Interviewer: Which surface of the target does this minibinder cover?

Designer: It covers a stretch of strands and neighbouring loops on an asterid protein containing a polyphenol oxidase C-terminal domain, where hydrophobic side chains lie among positive charges. The structures and binding effects here are all predictions, and experiments might show something different.

Interviewer: The target sequence is: MKRLNSQQFPIKLDKAVRVTVPRPKKSRSRSEKAKEEEILLIHGIEVNREAFVKFDVIINDKDETVIRPIHSEFAGSFVHMPRMHKEGAANIKTCLRLGITHLLEDLGAEEDDGIMVTFVPKQGHGDVTIGGAKIEFDS

The starting binder is: DFILPYKNPDELPKYPEPESDEEYDEMEQSAKDFIKLLEEQGSDDYEFIENLRRVIEDLRRRRGR

Predicted structure:
Amino acid sequence: MKRLNSQQFPIKLDKAVRVTVPRPKKSRSRSEKAKEEEILLIHGIEVNREAFVKFDVIINDKDETVIRPIHSEFAGSFVHMPRMHKEGAANIKTCLRLGITHLLEDLGAEEDDGIMVTFVPKQGHGDVTIGGAKIEFDS
Amino acid sequence: DFILPYKNPDELPKYPEPESDEEYDEMEQSAKDFIKLLEEQGSDDYEFIENLRRVIEDLRRRRGR
Repeated sequence: MKRLNSQQFPIKLDKAVRVTVPRPKKSRSRSEKAKEEEILLIHGIEVNREAFVKFDVIINDKDETVIRPIHSEFAGSFVHMPRMHKEGAANIKTCLRLGITHLLEDLGAEEDDGIMVTFVPKQGHGDVTIGGAKIEFDS
Repeated sequence: DFILPYKNPDELPKYPEPESDEEYDEMEQSAKDFIKLLEEQGSDDYEFIENLRRVIEDLRRRRGR
């Protein structure tokens, strides 16, 4: 069951989490979209080095719908596979950048002030923390 | 430490390029272990399992085997 969560980051991802992410710009022109990409940045990802982790990033999904990679709402996945025989910190810190310009067109969400992002854990529940999510533009 | 941003089921997942034969072996084995874990748990993430198999095949091809 998906859970709506308006709480602040950081979030330990042990069940599905839904957050609203504001868009800095909306109603972007064809010229603007050609010059820069709208990026969903999921930052402050901390993962247990020894764990297999996967979570899916879903945009504007409806409750009770399981979103698969072929659906327009599917923005991407984060995947971590442990590396054997390596020394280092117990946790890895990283981020995930997903281009969403085309996705928002497909969803009919270009006029929206924000998007609803759902993080769906698929493997490694409790072994990953998400520090935040925001939208940037990349030229 | 294999981070694989995965977005499109019809594309190979991106993965950091291994820098040695040992890294190729480690990544291949880690992918195999992930598949085994998912199958043992009865996972229905079959698109991802198939993509892991494709990663393994791609790793083998890049080594010239």

How does F2L+E47L fare?

Designer: Phe2, in the binder's strand, rests on target Met81, and Glu47, in its second helix, forms a salt bridge with target Arg68. The mutant comes out level in the prediction. Leu2 only grazes target Phe78 and Val79, while Leu47 meets target Pro69. Neither original contact seems essential, but the starting design stays.

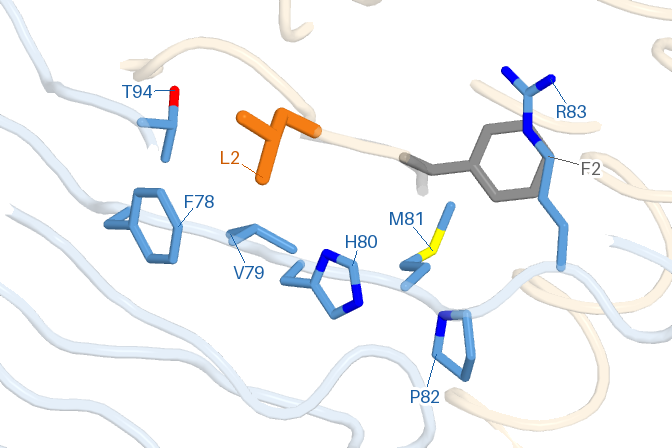
F2L near target Val79 and Met81, with the old side chain gray, the new one orange and target residues blue. Only one of the repeated predictions is pictured each time, with dashes for its possible hydrogen bonds; the discussion ignores those that don't recur across predictions.

Interviewer: What about E23K+F34Y?

Designer: Both sit in the binder's first helix, where Glu23 pairs with target Arg83 and Phe34 lies against target Phe52, Met81 and Gln123. This mutant comes out far behind in the prediction, with no reliable placement on the target. Charge repulsion or a buried hydroxyl could be responsible.

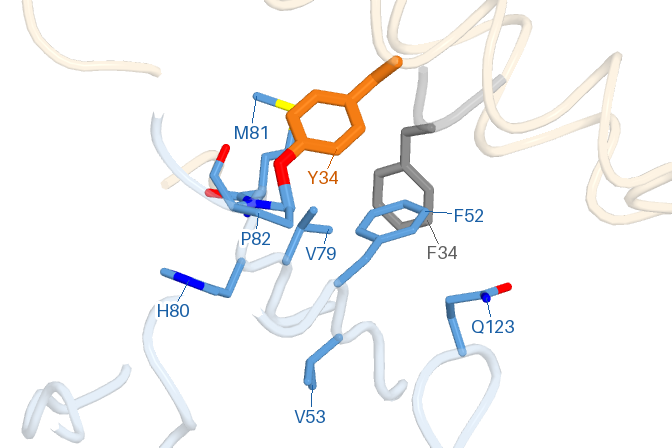
F34Y beside target Phe52, Met81 and Gln123.

Interviewer: And I3Q+Y46L?

Designer: The binder's strand residue Ile3 brushes target Val79, and Tyr46, in the second helix, hydrogen-bonds to target Arg68. The prediction is about even. Neither new residue holds a lasting contact, so that hydrogen bond looks dispensable.

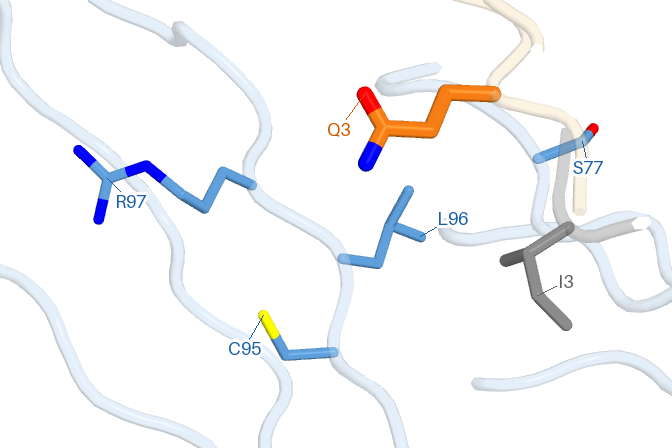
I3Q near target Ser77 and Leu96, with the old binder laid onto the new pose.

Interviewer: What happens with A31V+F48Y?

Designer: Ala31, in the first helix, touches target Met81, and Phe48, in the second, lies on target Lys54 and Val79. The pair lands far behind in the prediction. Those contacts persist, and binder Gln41 gains a hydrogen bond to target Gln123, so contacts don't explain the drop. Valine's poor fit to helices or tyrosine's hydroxyl might.

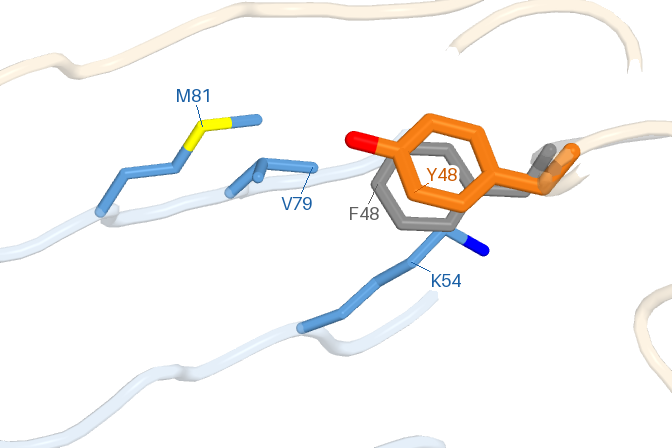
F48Y beside target Lys54, Val79 and Met81.

Interviewer: How about K7Y+F34I?

Designer: Binder Lys7, in a loop, skims target Pro69, Phe74 and Ala75, while Phe34 meets target Phe52, Met81 and Gln123. The mutant comes out behind in the prediction. Tyr7 makes only light contact, Ile34 misses Gln123, and binder Asp33 and Leu37 leave Phe52 as the second helix gains contacts. Losing the ring may rearrange the packing.

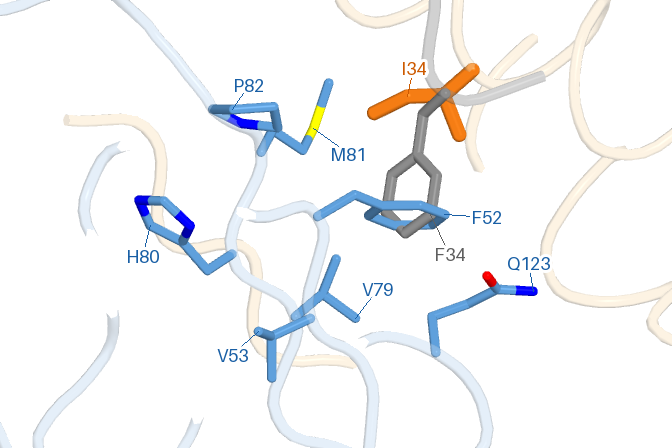
F34I with target Phe52, Met81 and Gln123.

Interviewer: And E23Q+L52E?

Designer: Binder Glu23 bridges to target Arg83, and Leu52, in the second helix, just reaches target Met81. The prediction puts this mutant far behind, and it has no trustworthy bound position. A charge replacing leucine may disrupt the binder's core, though the replacements aren't separated.

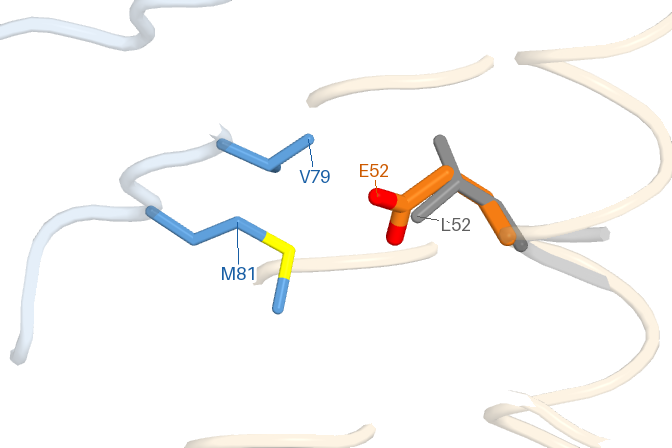
L52E near target Val79 and Met81, with the mutant laid onto the earlier design's pose.

Interviewer: What does E23M+D33K do?

Designer: It replaces the same glutamate, along with first-helix Asp33, which leans on target Phe52. The predicted result is a tie. Met23 lies against target Arg83 and Lys33 against Phe52, while binder Asp1 and Leu38 reach target Arg49 and Gln123, respectively. Glu23's salt bridge appears replaceable.

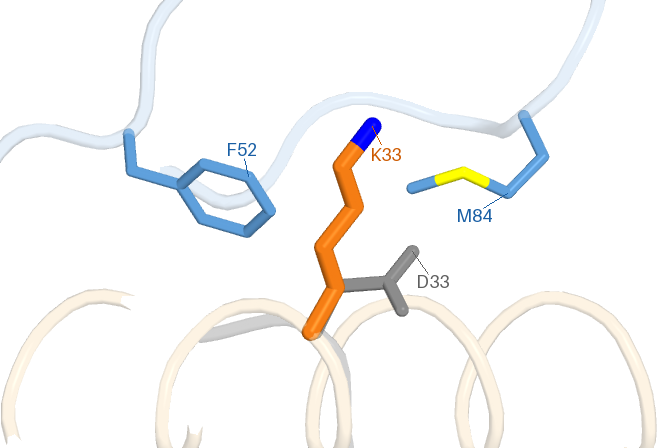
D33K beside target Phe52 and Met84.

Interviewer: What about P5S+D21P?

Designer: Pro5, in the binder's strand, grazes target Ser77, and Asp21, early in the first helix, has no steady partner. This mutant comes out ahead in the prediction and becomes the best design so far. Ser5 lightly touches target Ser77 and Leu96, and Pro21 stays off the target. Binder Tyr6 gains packing and a hydrogen bond with target Lys54, while Asp33 leaves target Phe52. Serine may relax the strand, or proline may steady the helix's start.

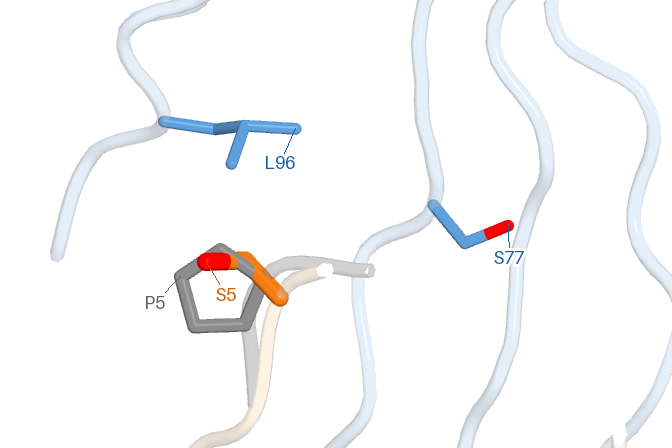
P5S near target Ser77 and Leu96.

Interviewer: On that background, what does S30A do?

Designer: Ser30, in the first helix, hydrogen-bonds to the backbone of target Pro82. The prediction hardly moves, so serine stays. Ala30 rests on target Met81, perhaps trading a polar contact for a comparable hydrophobic one.

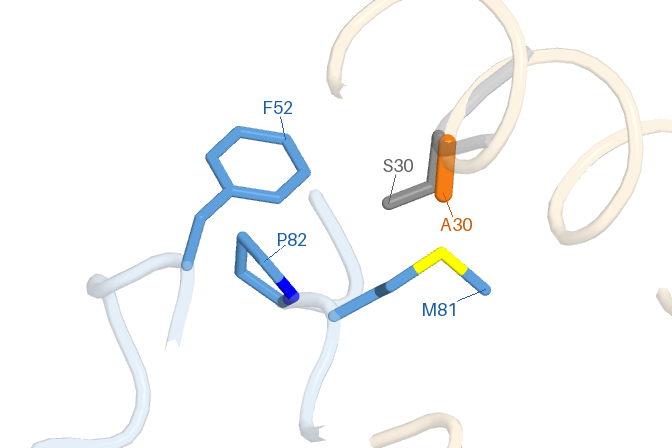
S30A beside target Met81 and Pro82.

Interviewer: And L4W+A31Y?

Designer: Binder Leu4 makes a backbone hydrogen bond with target Val79 and nestles against Val79 and Met81; binder Ala31 also touches Met81. The mutant falls behind in the prediction. Tyr31 keeps its contact, but Trp4 loses the backbone bond and only skims the strand, while binder Glu23 and Glu26 leave target Arg83. The added bulk probably disturbs strand pairing.

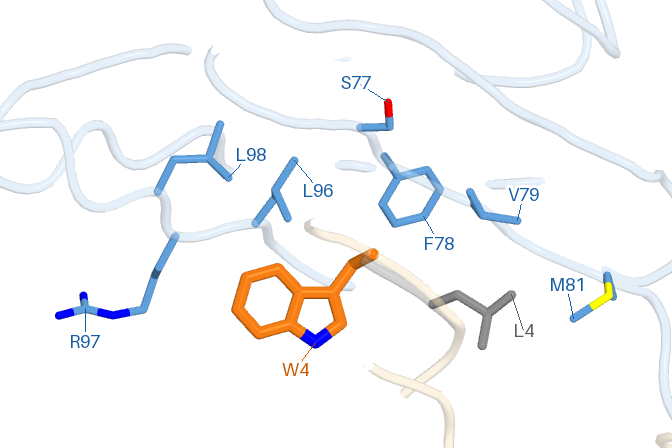
L4W alongside target Ser77, Phe78 and Val79.

Interviewer: How does I3N+F48Y compare?

Designer: Binder Ile3 now lies on target Phe78 and His80, and Phe48 on target Lys54 and Val79. In the prediction, this comes out far behind the best design so far. Asn3 touches Phe78 and Val79 and Tyr48 keeps its partners, but binder Tyr6 and Lys7 lose hydrogen bonds to target Lys54 and Gly99. Both F48Y mutants drop sharply, which casts suspicion on the hydroxyl without isolating it.

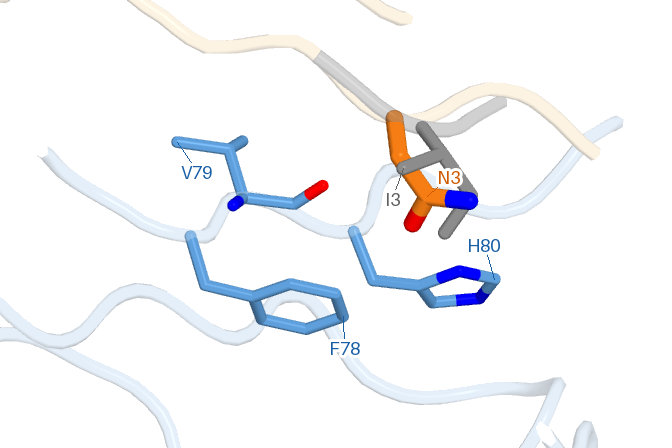
I3N beside target Phe78, Val79 and His80.

Interviewer: What about I3A+F34L?

Designer: Binder Ile3 covers target Phe78 and His80, and Phe34 spans target Phe52, Val79, Met81 and Gln123. The pair ends up far behind in the prediction. Ala3 retains only Phe78, Leu34 only Phe52 and Met81, and binder Tyr6 loses its bond to target Lys54. The smaller side chains probably leave the interface underfilled.

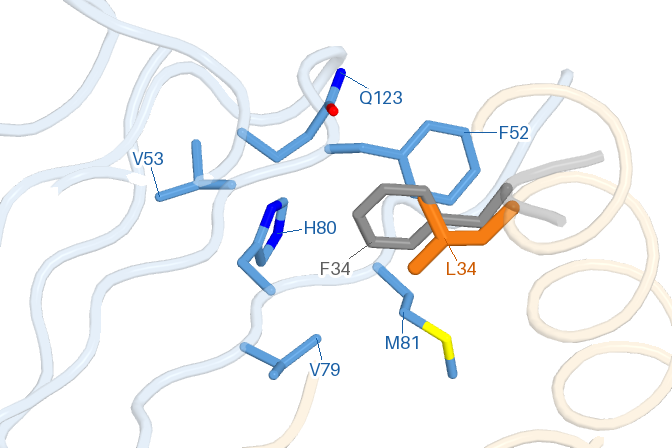
F34L among target Phe52, Val79, Met81 and Gln123.

Interviewer: And D1T+A31R?

Designer: Asp1 opens the binder's strand with a salt bridge to target Arg49, and Ala31 touches target Met81. The mutant comes out level in the prediction. The binder shifts, with Thr1 bonding to the backbone of target Val79 and Phe2 losing its backbone bond to Met81. Arg31 still touches Met81, so a long, flexible side chain may be accommodated by that shift.

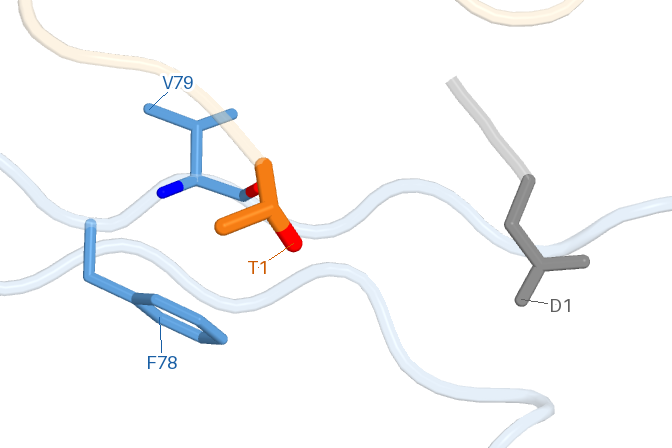
D1T near target Phe78 and Val79, with the old binder laid onto the new pose.

Interviewer: What happens with P16K+E17I?

Designer: Pro16 and Glu17 lie in a binder loop, without stable target contacts. The prediction puts the mutant ahead, and both replacements carry forward. The new residues also stay off the target, and binder Pro9 leaves target Ile70. Contacts don't explain the gain; the loop's shape might.

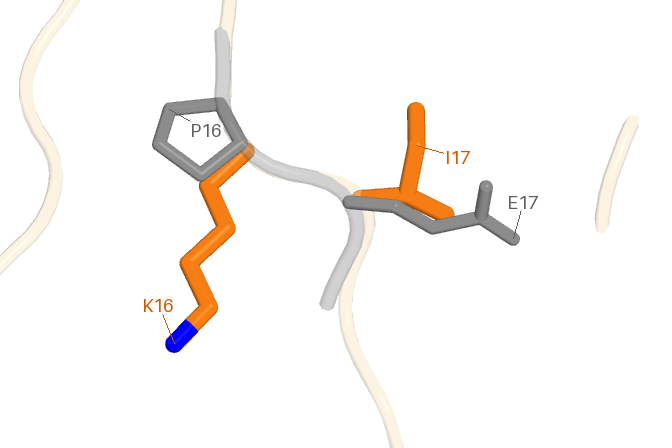
P16K+E17I, with no target residue close enough to draw.

Interviewer: How about E22H?

Designer: Glu22, in the first helix, has no regular partner on the target. The prediction is essentially unchanged. His22 finds none either, suggesting a tolerant position, and glutamate stays.

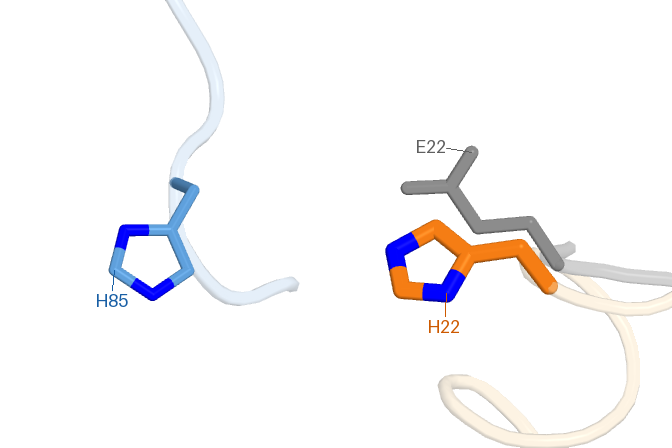
E22H with target His85.

Interviewer: And E23Q+L37K?

Designer: In the first helix, Glu23 pairs with target Arg83 and Leu37 rests on target Phe52. This ties with the best design so far in the prediction. Gln23 only brushes Arg83, Lys37 keeps Phe52, presumably through its hydrocarbon stem, and binder Leu38 reaches target Gln123. That makes L52E the likelier cause of the E23Q+L52E drop.

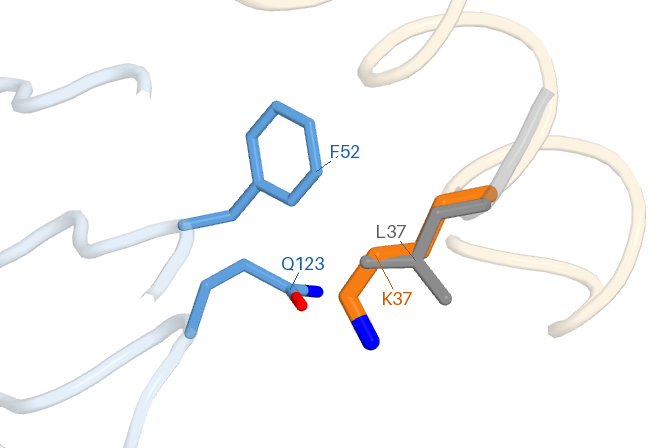
L37K beside target Phe52 and Gln123.

Interviewer: What does N51L do?

Designer: Asn51, in the second helix, makes no persistent target contact. The mutant comes out ahead in the prediction and is kept. Leu51 makes none either, so the reason may be internal, as leucine favors helices more than asparagine does.

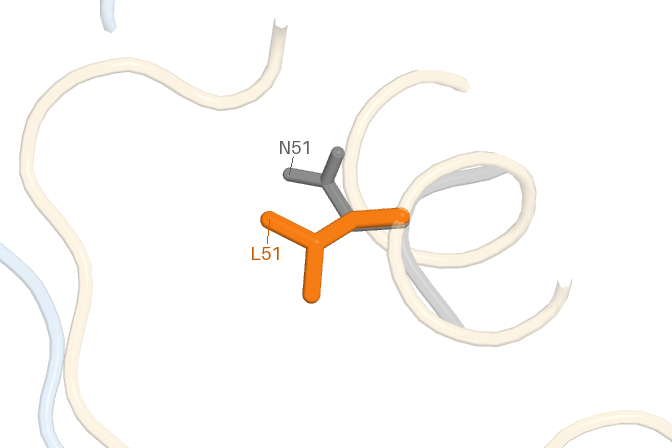
N51L, with no target residue near enough to show.

Interviewer: And K7E?

Designer: The binder's loop residue Lys7 touches target Ala75 and hydrogen-bonds to the backbone of target Gly99. The prediction stays about level, so lysine remains. Glu7 keeps that bond and meets target Leu98, while binder Tyr6 gains contacts with target Phe74 and Ser77. Charge seems to matter little here.

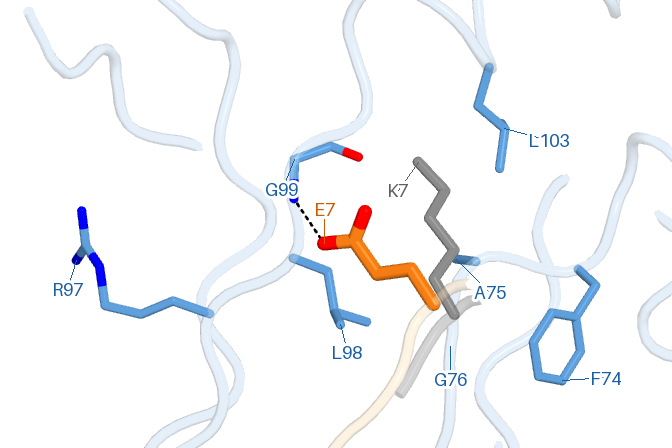
K7E near target Ala75, Leu98 and Gly99.

Interviewer: Which design is best overall?

Designer: It carries P5S+P16K+E17I+D21P+N51L and comes out far ahead of the start in the prediction, with a confidently modelled interface. Its sequence is: DFILSYKNPDELPKYKIPESPEEYDEMEQSAKDFIKLLEEQGSDDYEFIELLRRVIEDLRRRRGR

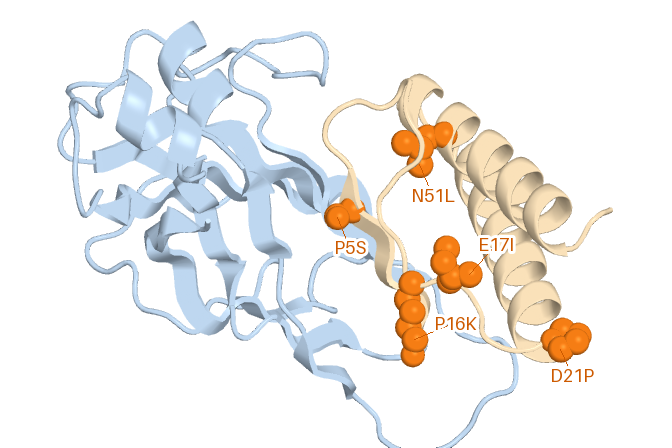
The final complex, with the target pale blue, the binder pale orange and side chains that differ from the start as orange spheres.

Interviewer: So what does this target want from a binder?

Designer: The predictions favor a binder strand whose Phe2, Leu4 and Tyr6 pair through the backbone with target Met81, Val79 and Ser77. Hydrophobic Ile3 and Leu4 cover that target strand, and Tyr6 hydrogen-bonds to target Lys54. From the helices, they favor phenylalanine at 34, against target Phe52 and Met81, and at 48, against target Lys54 and Val79.

Binder Asp1, Glu26, Asp45 and Glu47 pair with target Arg49, Arg83, Lys54 and Arg68, respectively, though the salt bridges replaced directly seem individually expendable. The gains come from positions with little or no target contact, possibly by supporting the binder's fold.

The predictions argue against tyrosine at binder position 34 or 48, smaller side chains at 34, tryptophan at 4 and glutamate at 52. Each of those comes with a second replacement, so these cautions remain inferences.